Side-chain recognition between a nanobody and adenosylmethionine decarboxylase

The target is adenosylmethionine decarboxylase from the Bacteroidota/Chlorobiota group.

Target sequence: MMNKYSLIFEMCHCKKHNLYDNQLVEKLFTDMLKSSGFTVITTMKHDFEPQGLTFVAILSESHALVHSYPEENRLSIDIYTCSDPDKLENFIELATHEFEPEKYFFKVLDRNRLVDE

Starting nanobody, numbered sequentially rather than by an antibody scheme: EVQLVESGGGVVQPGGSLRLSCAASGSTSNIHAMAWYRQAPGKQRELVALITRTGVIKSADSVKGRFTISRVNAKDTVYLQMNSLRPEDTALYYCYMGEIRLTGIEPYWGQGTLVTVSS

All structures and outcomes here come from computational prediction, and none from measurement.

In simulations of the complex, the binder mutant carrying Thr54Asn and Ile105Arg is predicted to bind far less favorably than the starting design. Thr54, in CDR2, rests against target Asp86 and hydrogen bonds to Asn90. Ile105, in CDR3, lies against target Ile92, Tyr104 and Phe106. The mutant cannot be placed reliably, so its contacts are unknown. A charged arginine seems ill suited to that hydrophobic patch, though either mutation could be responsible.

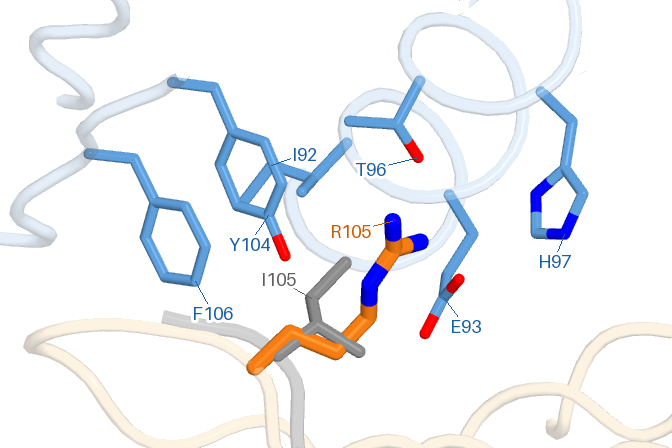
Ile105Arg laid onto the earlier pose near target Ile92, Tyr104 and Phe106, with the old side chain gray, the new one orange and target residues blue. Dashes in these pictures mark polar contacts in a single prediction; some don't hold up in repeat predictions, and the text doesn't count them.

Thr54Glu with Ile105Leu is expected to lower affinity sharply, and again no dependable binding arrangement emerges. Glutamate would bring a negative charge close to target Asp86, while leucine keeps the hydrophobic character of isoleucine but moves its branch point. Charge repulsion and altered fit are both plausible causes.

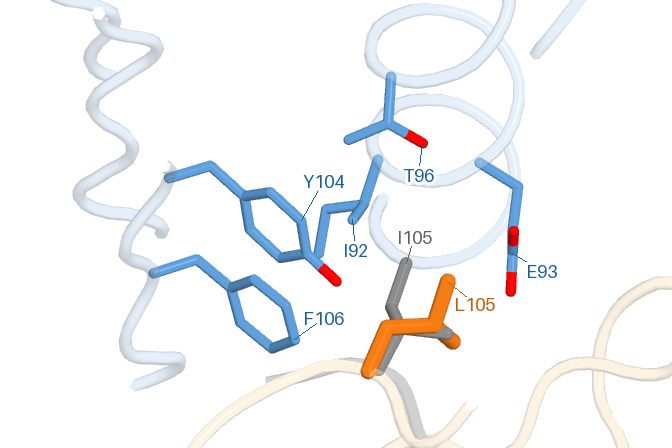
Ile105Leu laid onto the earlier pose near target Ile92, Tyr104 and Phe106.

Given Thr103Ser and Gly104Tyr in CDR3, the model expects greatly improved binding. Ser103 keeps the threonine's contact with target Phe105 and adds a backbone-to-backbone hydrogen bond with Phe106. Where glycine only grazed the target, the binder's new Tyr104 lies against the target's own Tyr104. Aromatic contact and backbone pairing probably secure the loop along this target strand, although their shares cannot be separated. Both mutations are carried forward.

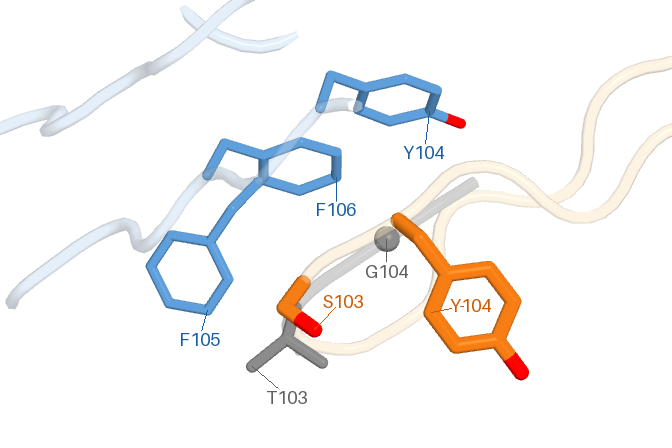
Thr103Ser and Gly104Tyr beside target Tyr104, Phe105 and Phe106.

The modeled complex suggests that Ala33His with Ile105Arg greatly loosens binding relative to the best design so far. Ala33, in CDR1, sits against target Glu93 and hydrogen bonds to it through its backbone, an approach that a histidine ring could crowd. Arginine once more puts a charge at the hydrophobic patch. The mutant's position is too uncertain to test either explanation.

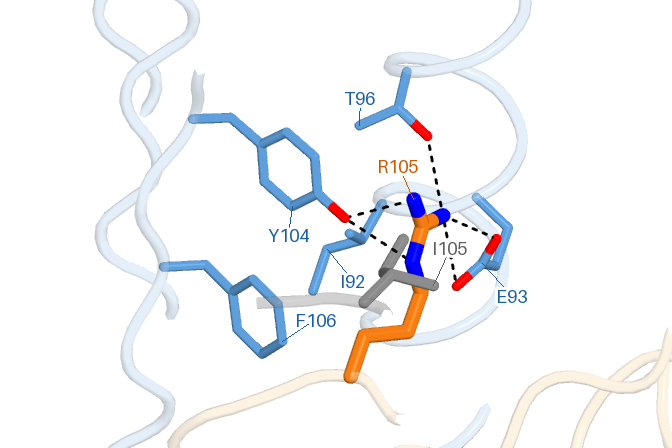
Ile105Arg near target Ile92, Glu93, Tyr104 and Phe106.

In simulations, the Tyr96His and Gly98Pro mutant is computed to bind much less favorably than the best design so far. In CDR3, Tyr96 leans on target His97, and Gly98 just brushes Glu93. No trustworthy placement is found for the mutant. Histidine offers a smaller ring, and proline restricts a backbone that glycine leaves flexible, so lost contact or a distorted loop may be involved.

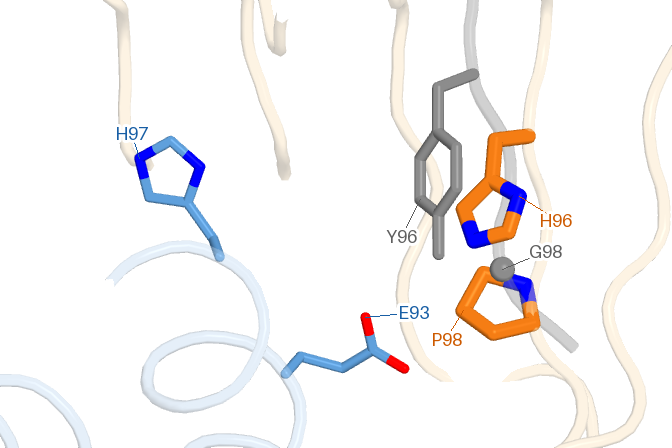
Tyr96His and Gly98Pro near target Glu93 and His97.

Thr52Pro with Tyr96Arg is expected to reduce affinity substantially. In CDR2, proline still touches target Asn90 but lacks the hydroxyl with which threonine can hydrogen bond to it. Arg96 gives up the contact with target His97 and scarcely reaches Glu93. Binder Thr54 and Val56 gain backbone hydrogen bonds, but Ala33 loses its bond to target Glu93, and other contacts with the same helix disappear. The gains apparently fail to cover the losses.

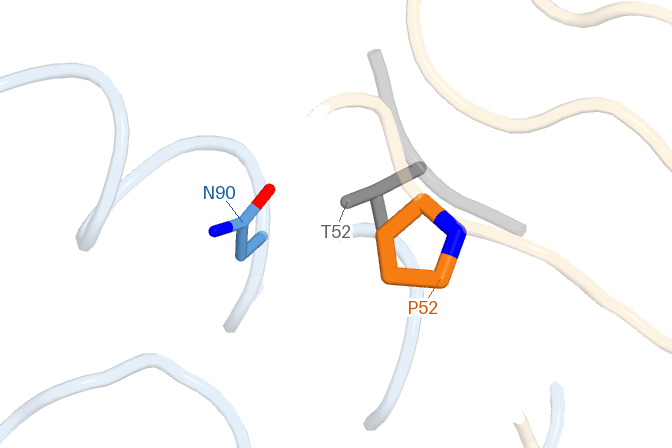
Thr52Pro beside target Asn90.

Given Tyr96Glu and Arg101Thr, the model expects diminished binding. Glu96 retains only a glancing contact with target His97, and binder Ile105 loses its side-chain contact with target Tyr104. Position 101 in CDR3 is marginal to target Phe106 with either residue. The loss of the tyrosine ring is the likelier cause, particularly as glutamate adds negative charge near an acidic helix.

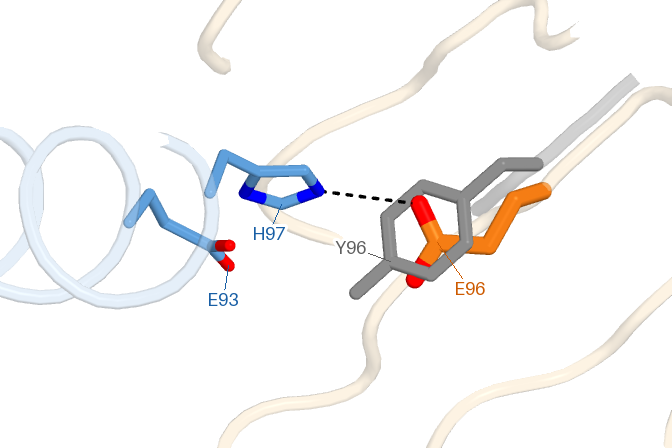
Tyr96Glu near target Glu93 and His97.

The modeled complex suggests that Arg53Tyr with Ile105Val loosens binding considerably. Arg53, in CDR2, forms salt bridges with target Asp86 and Glu89, which a neutral tyrosine cannot make. Valine has one carbon fewer than isoleucine to offer the hydrophobic patch. Both changes could matter, but the mutant has no well-defined position from which to judge.

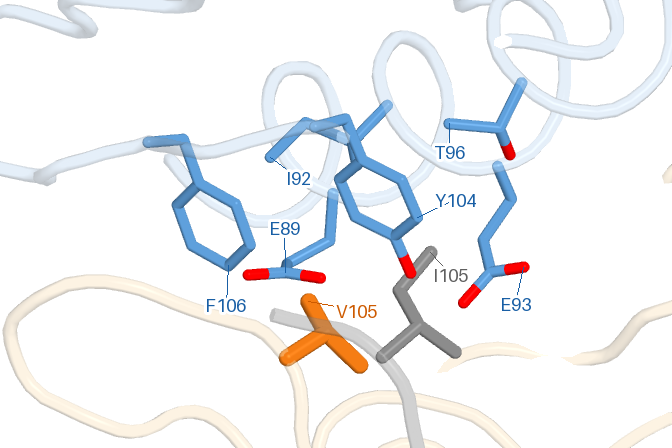
Ile105Val near target Ile92, Tyr104 and Phe106.

In simulations, the Asn30Arg and Pro107Glu mutant is predicted to bind more favorably than the best design so far. Asn30, in CDR1, has no lasting contact with the target, whereas Arg30 forms salt bridges with target Asp86 and Glu89. Position 107 in CDR3 makes no steady contact before or after. Binder Ile100 gains a contact with target Ile92, while Ala33 loses its backbone bond to Glu93. Added positive charge at the acidic end of the helix is the natural explanation, though an indirect effect of Glu107 remains possible. Both mutations are carried forward.

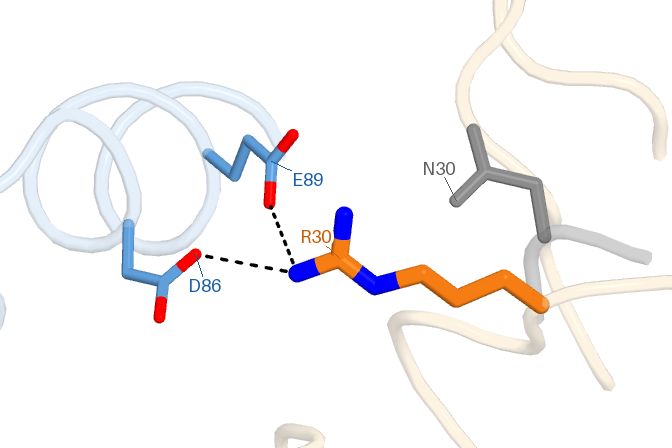
Asn30Arg beside target Asp86 and Glu89.

Thr52Lys with Tyr104Phe in the binder is expected to lower affinity steeply, and the model cannot settle on a bound arrangement. Thr52 lies close against target Asn90 and hydrogen bonds to it, a setting that may not accommodate a long lysine despite the acidic residues nearby. Phenylalanine keeps the ring that meets target Tyr104 but drops the hydroxyl, with an effect that cannot be isolated here.

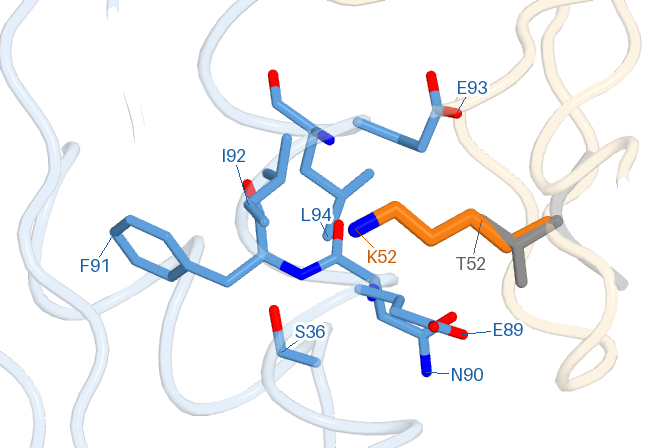
Thr52Lys laid onto the earlier pose near target Glu89, Asn90 and Glu93.

Given Ile100Val and Tyr104Met in CDR3, the model expects weaker binding. Val100 keeps contacts with target Glu89, Glu93 and Phe106 but no longer reaches Ile92. Met104 only skims target Tyr104, and binder Ser103 loses its backbone bond to Phe106. Binder Val56 and Lys58 also lose contacts, while His32 and Tyr96 gain hydrogen bonds. A shorter side chain and a missing ring probably loosen the loop's hold.

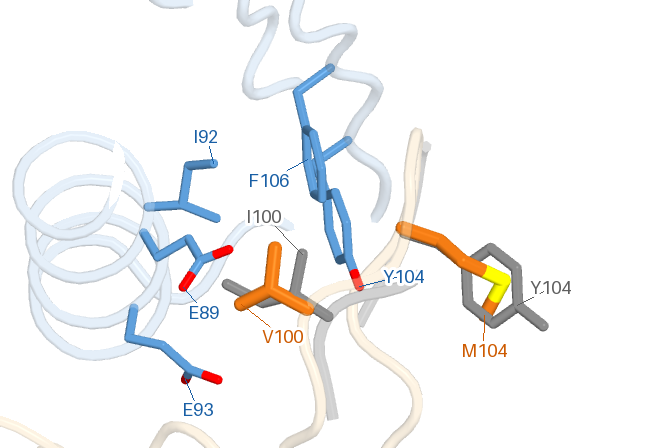
Ile100Val and Tyr104Met near target Ile92, Tyr104 and Phe106.

The modeled complex suggests that Thr52Ile with Ile105Val greatly weakens binding. Ile52 touches target Asn90 but, like proline, loses the hydrogen bond. Val105 keeps the backbone bond to target Tyr104 and stays against Tyr104 and Phe106, yet falls short of Ile92 and Thr96. Binder Arg30 loses its salt bridge to target Asp86 as well. Both substitutions preserve branching near the backbone, which appears insufficient without the hydroxyl at one site or the reach at the other.

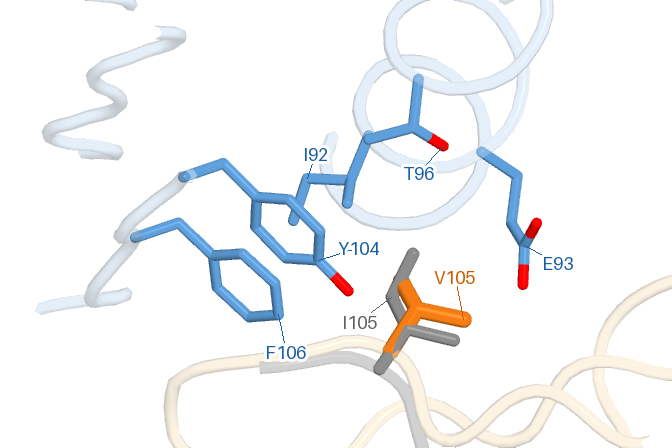
Ile105Val near target Ile92, Thr96, Tyr104 and Phe106.

In simulations, the Leu50Gly and Val56Thr mutant is computed to bind far less favorably than the best design so far. In CDR2, Leu50 covers target His97, and Val56 nestles against target Ser35 and Leu94. Glycine removes one nonpolar side chain, and threonine makes the other more polar. Reduced hydrophobic contact is a reasonable inference, though the mutant's placement is unreliable.

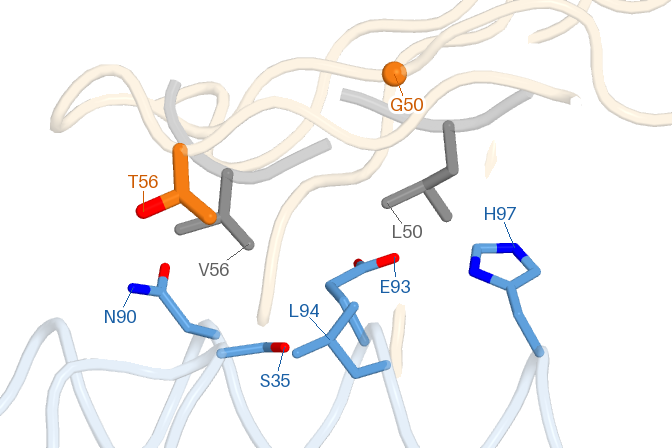
Leu50Gly and Val56Thr near target Ser35, Leu94 and His97.

Leu50Val with Ile105Leu is expected to cause a large drop in affinity. Val50 still meets target His97. Leu105 keeps its backbone bond and its contacts with target Thr96, Tyr104 and Phe106, but loses Ile92. Binder Ile100 also parts from target Ile92, and the two Tyr104 residues separate. The shape of residue 105 may therefore help seat the whole loop, although the smaller residue at 50 could contribute.

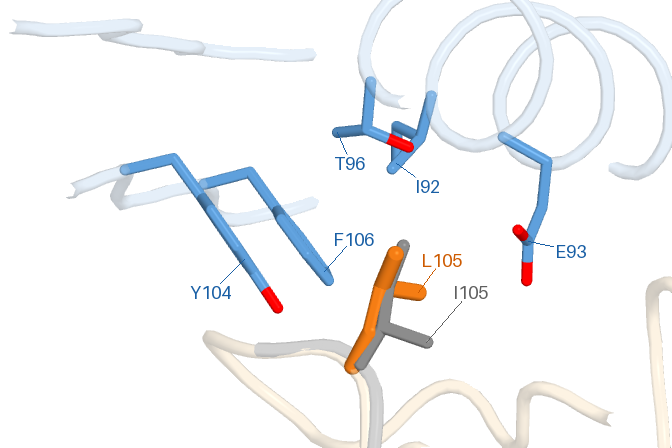
Ile105Leu near target Ile92, Thr96, Tyr104 and Phe106.

Given Ala33Ser and Ser103Leu, the model expects reduced binding. Ser33 adds a hydrogen bond to target Glu93. Leu103 keeps the contact with target Phe105 and the backbone bond to Phe106, and also reaches Lys107. The only apparent loss is between binder Ile100 and target Ile92, so the contacts do not readily explain the decline.

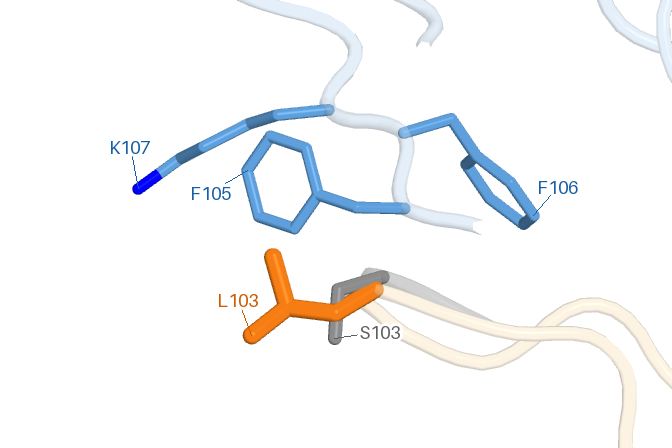
Ser103Leu beside target Phe105, Phe106 and Lys107.

The modeled complex suggests that Tyr104Leu with Ile105Leu in the binder loosens binding severely. Leu104 leaves target Tyr104 and hardly meets Phe106. Leu105 trades target Ile92 and Thr96 for Glu93, and binder Ser103 loses both its contact with Phe105 and its backbone bond to Phe106. As with methionine, replacing the ring at 104 accompanies loss of that backbone pairing, which hints that the two support each other.

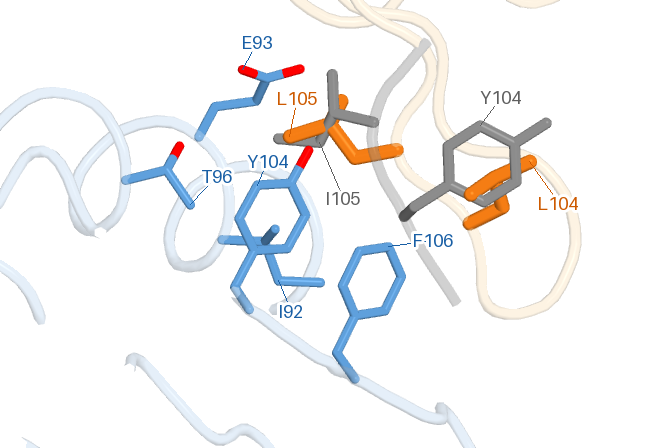
Tyr104Leu and Ile105Leu near target Ile92, Glu93, Tyr104 and Phe106.

In simulations, the Gly98Ala and Ile100Pro mutant is predicted to bind much less favorably than the best design so far. Ala98, like glycine, only grazes target Glu93. Pro100 keeps target Glu89 but loses Ile92, Glu93 and Phe106. The backbone bond from binder Ser103 and the contact between the two tyrosines also vanish. Proline probably both removes a hydrophobic anchor and reshapes CDR3, though losing glycine may add strain.

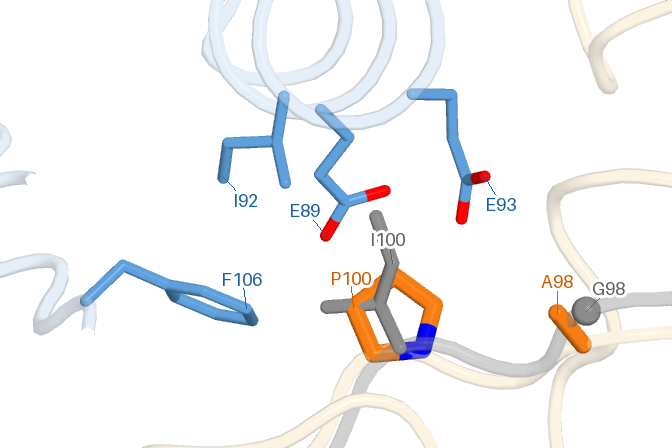
Gly98Ala and Ile100Pro near target Glu89, Ile92, Glu93 and Phe106.

The best design overall carries Asn30Arg, Thr103Ser, Gly104Tyr and Pro107Glu. It is predicted to bind far better than the starting nanobody, with moderate confidence in the modeled interface.

Final sequence: EVQLVESGGGVVQPGGSLRLSCAASGSTSRIHAMAWYRQAPGKQRELVALITRTGVIKSADSVKGRFTISRVNAKDTVYLQMNSLRPEDTALYYCYMGEIRLSYIEEYWGQGTLVTVSS

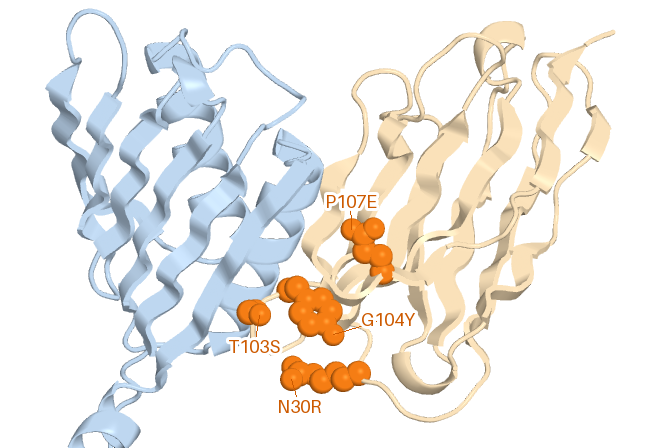
The final complex, with the target pale blue, the binder pale orange and the side chains that differ from the start as orange spheres.

The predictions favor a binder that engages both the target helix from Asp86 to Glu98 and the strand from Tyr104 to Lys107. Along the helix, they favor positive charge at binder positions 30 and 53 for target Asp86 and Glu89, and at 58 for Glu98. Binder threonines 52 and 54 supply compact hydrogen-bonding groups for target Asn90, and His32 bonds to Glu89. Binder Tyr37, Leu50 and Tyr96 surround target His97, while Val56 covers Ser35 and Leu94.

Toward the strand, the predictions favor isoleucines at binder positions 100 and 105 against target Ile92 and Phe106, tyrosine at 104 against the target's tyrosine, and serine at 103 with its backbone paired to target Phe106. They disfavor charge, shortening or different branching at 105, loss of the tyrosines at 96 and 104, prolines at 52, 98 and 100, bulk at 33, and acidic residues facing the helix. Because every mutation is tested in a pair, these preferences are inferred from patterns across mutants and contacts, and none is established for a single residue.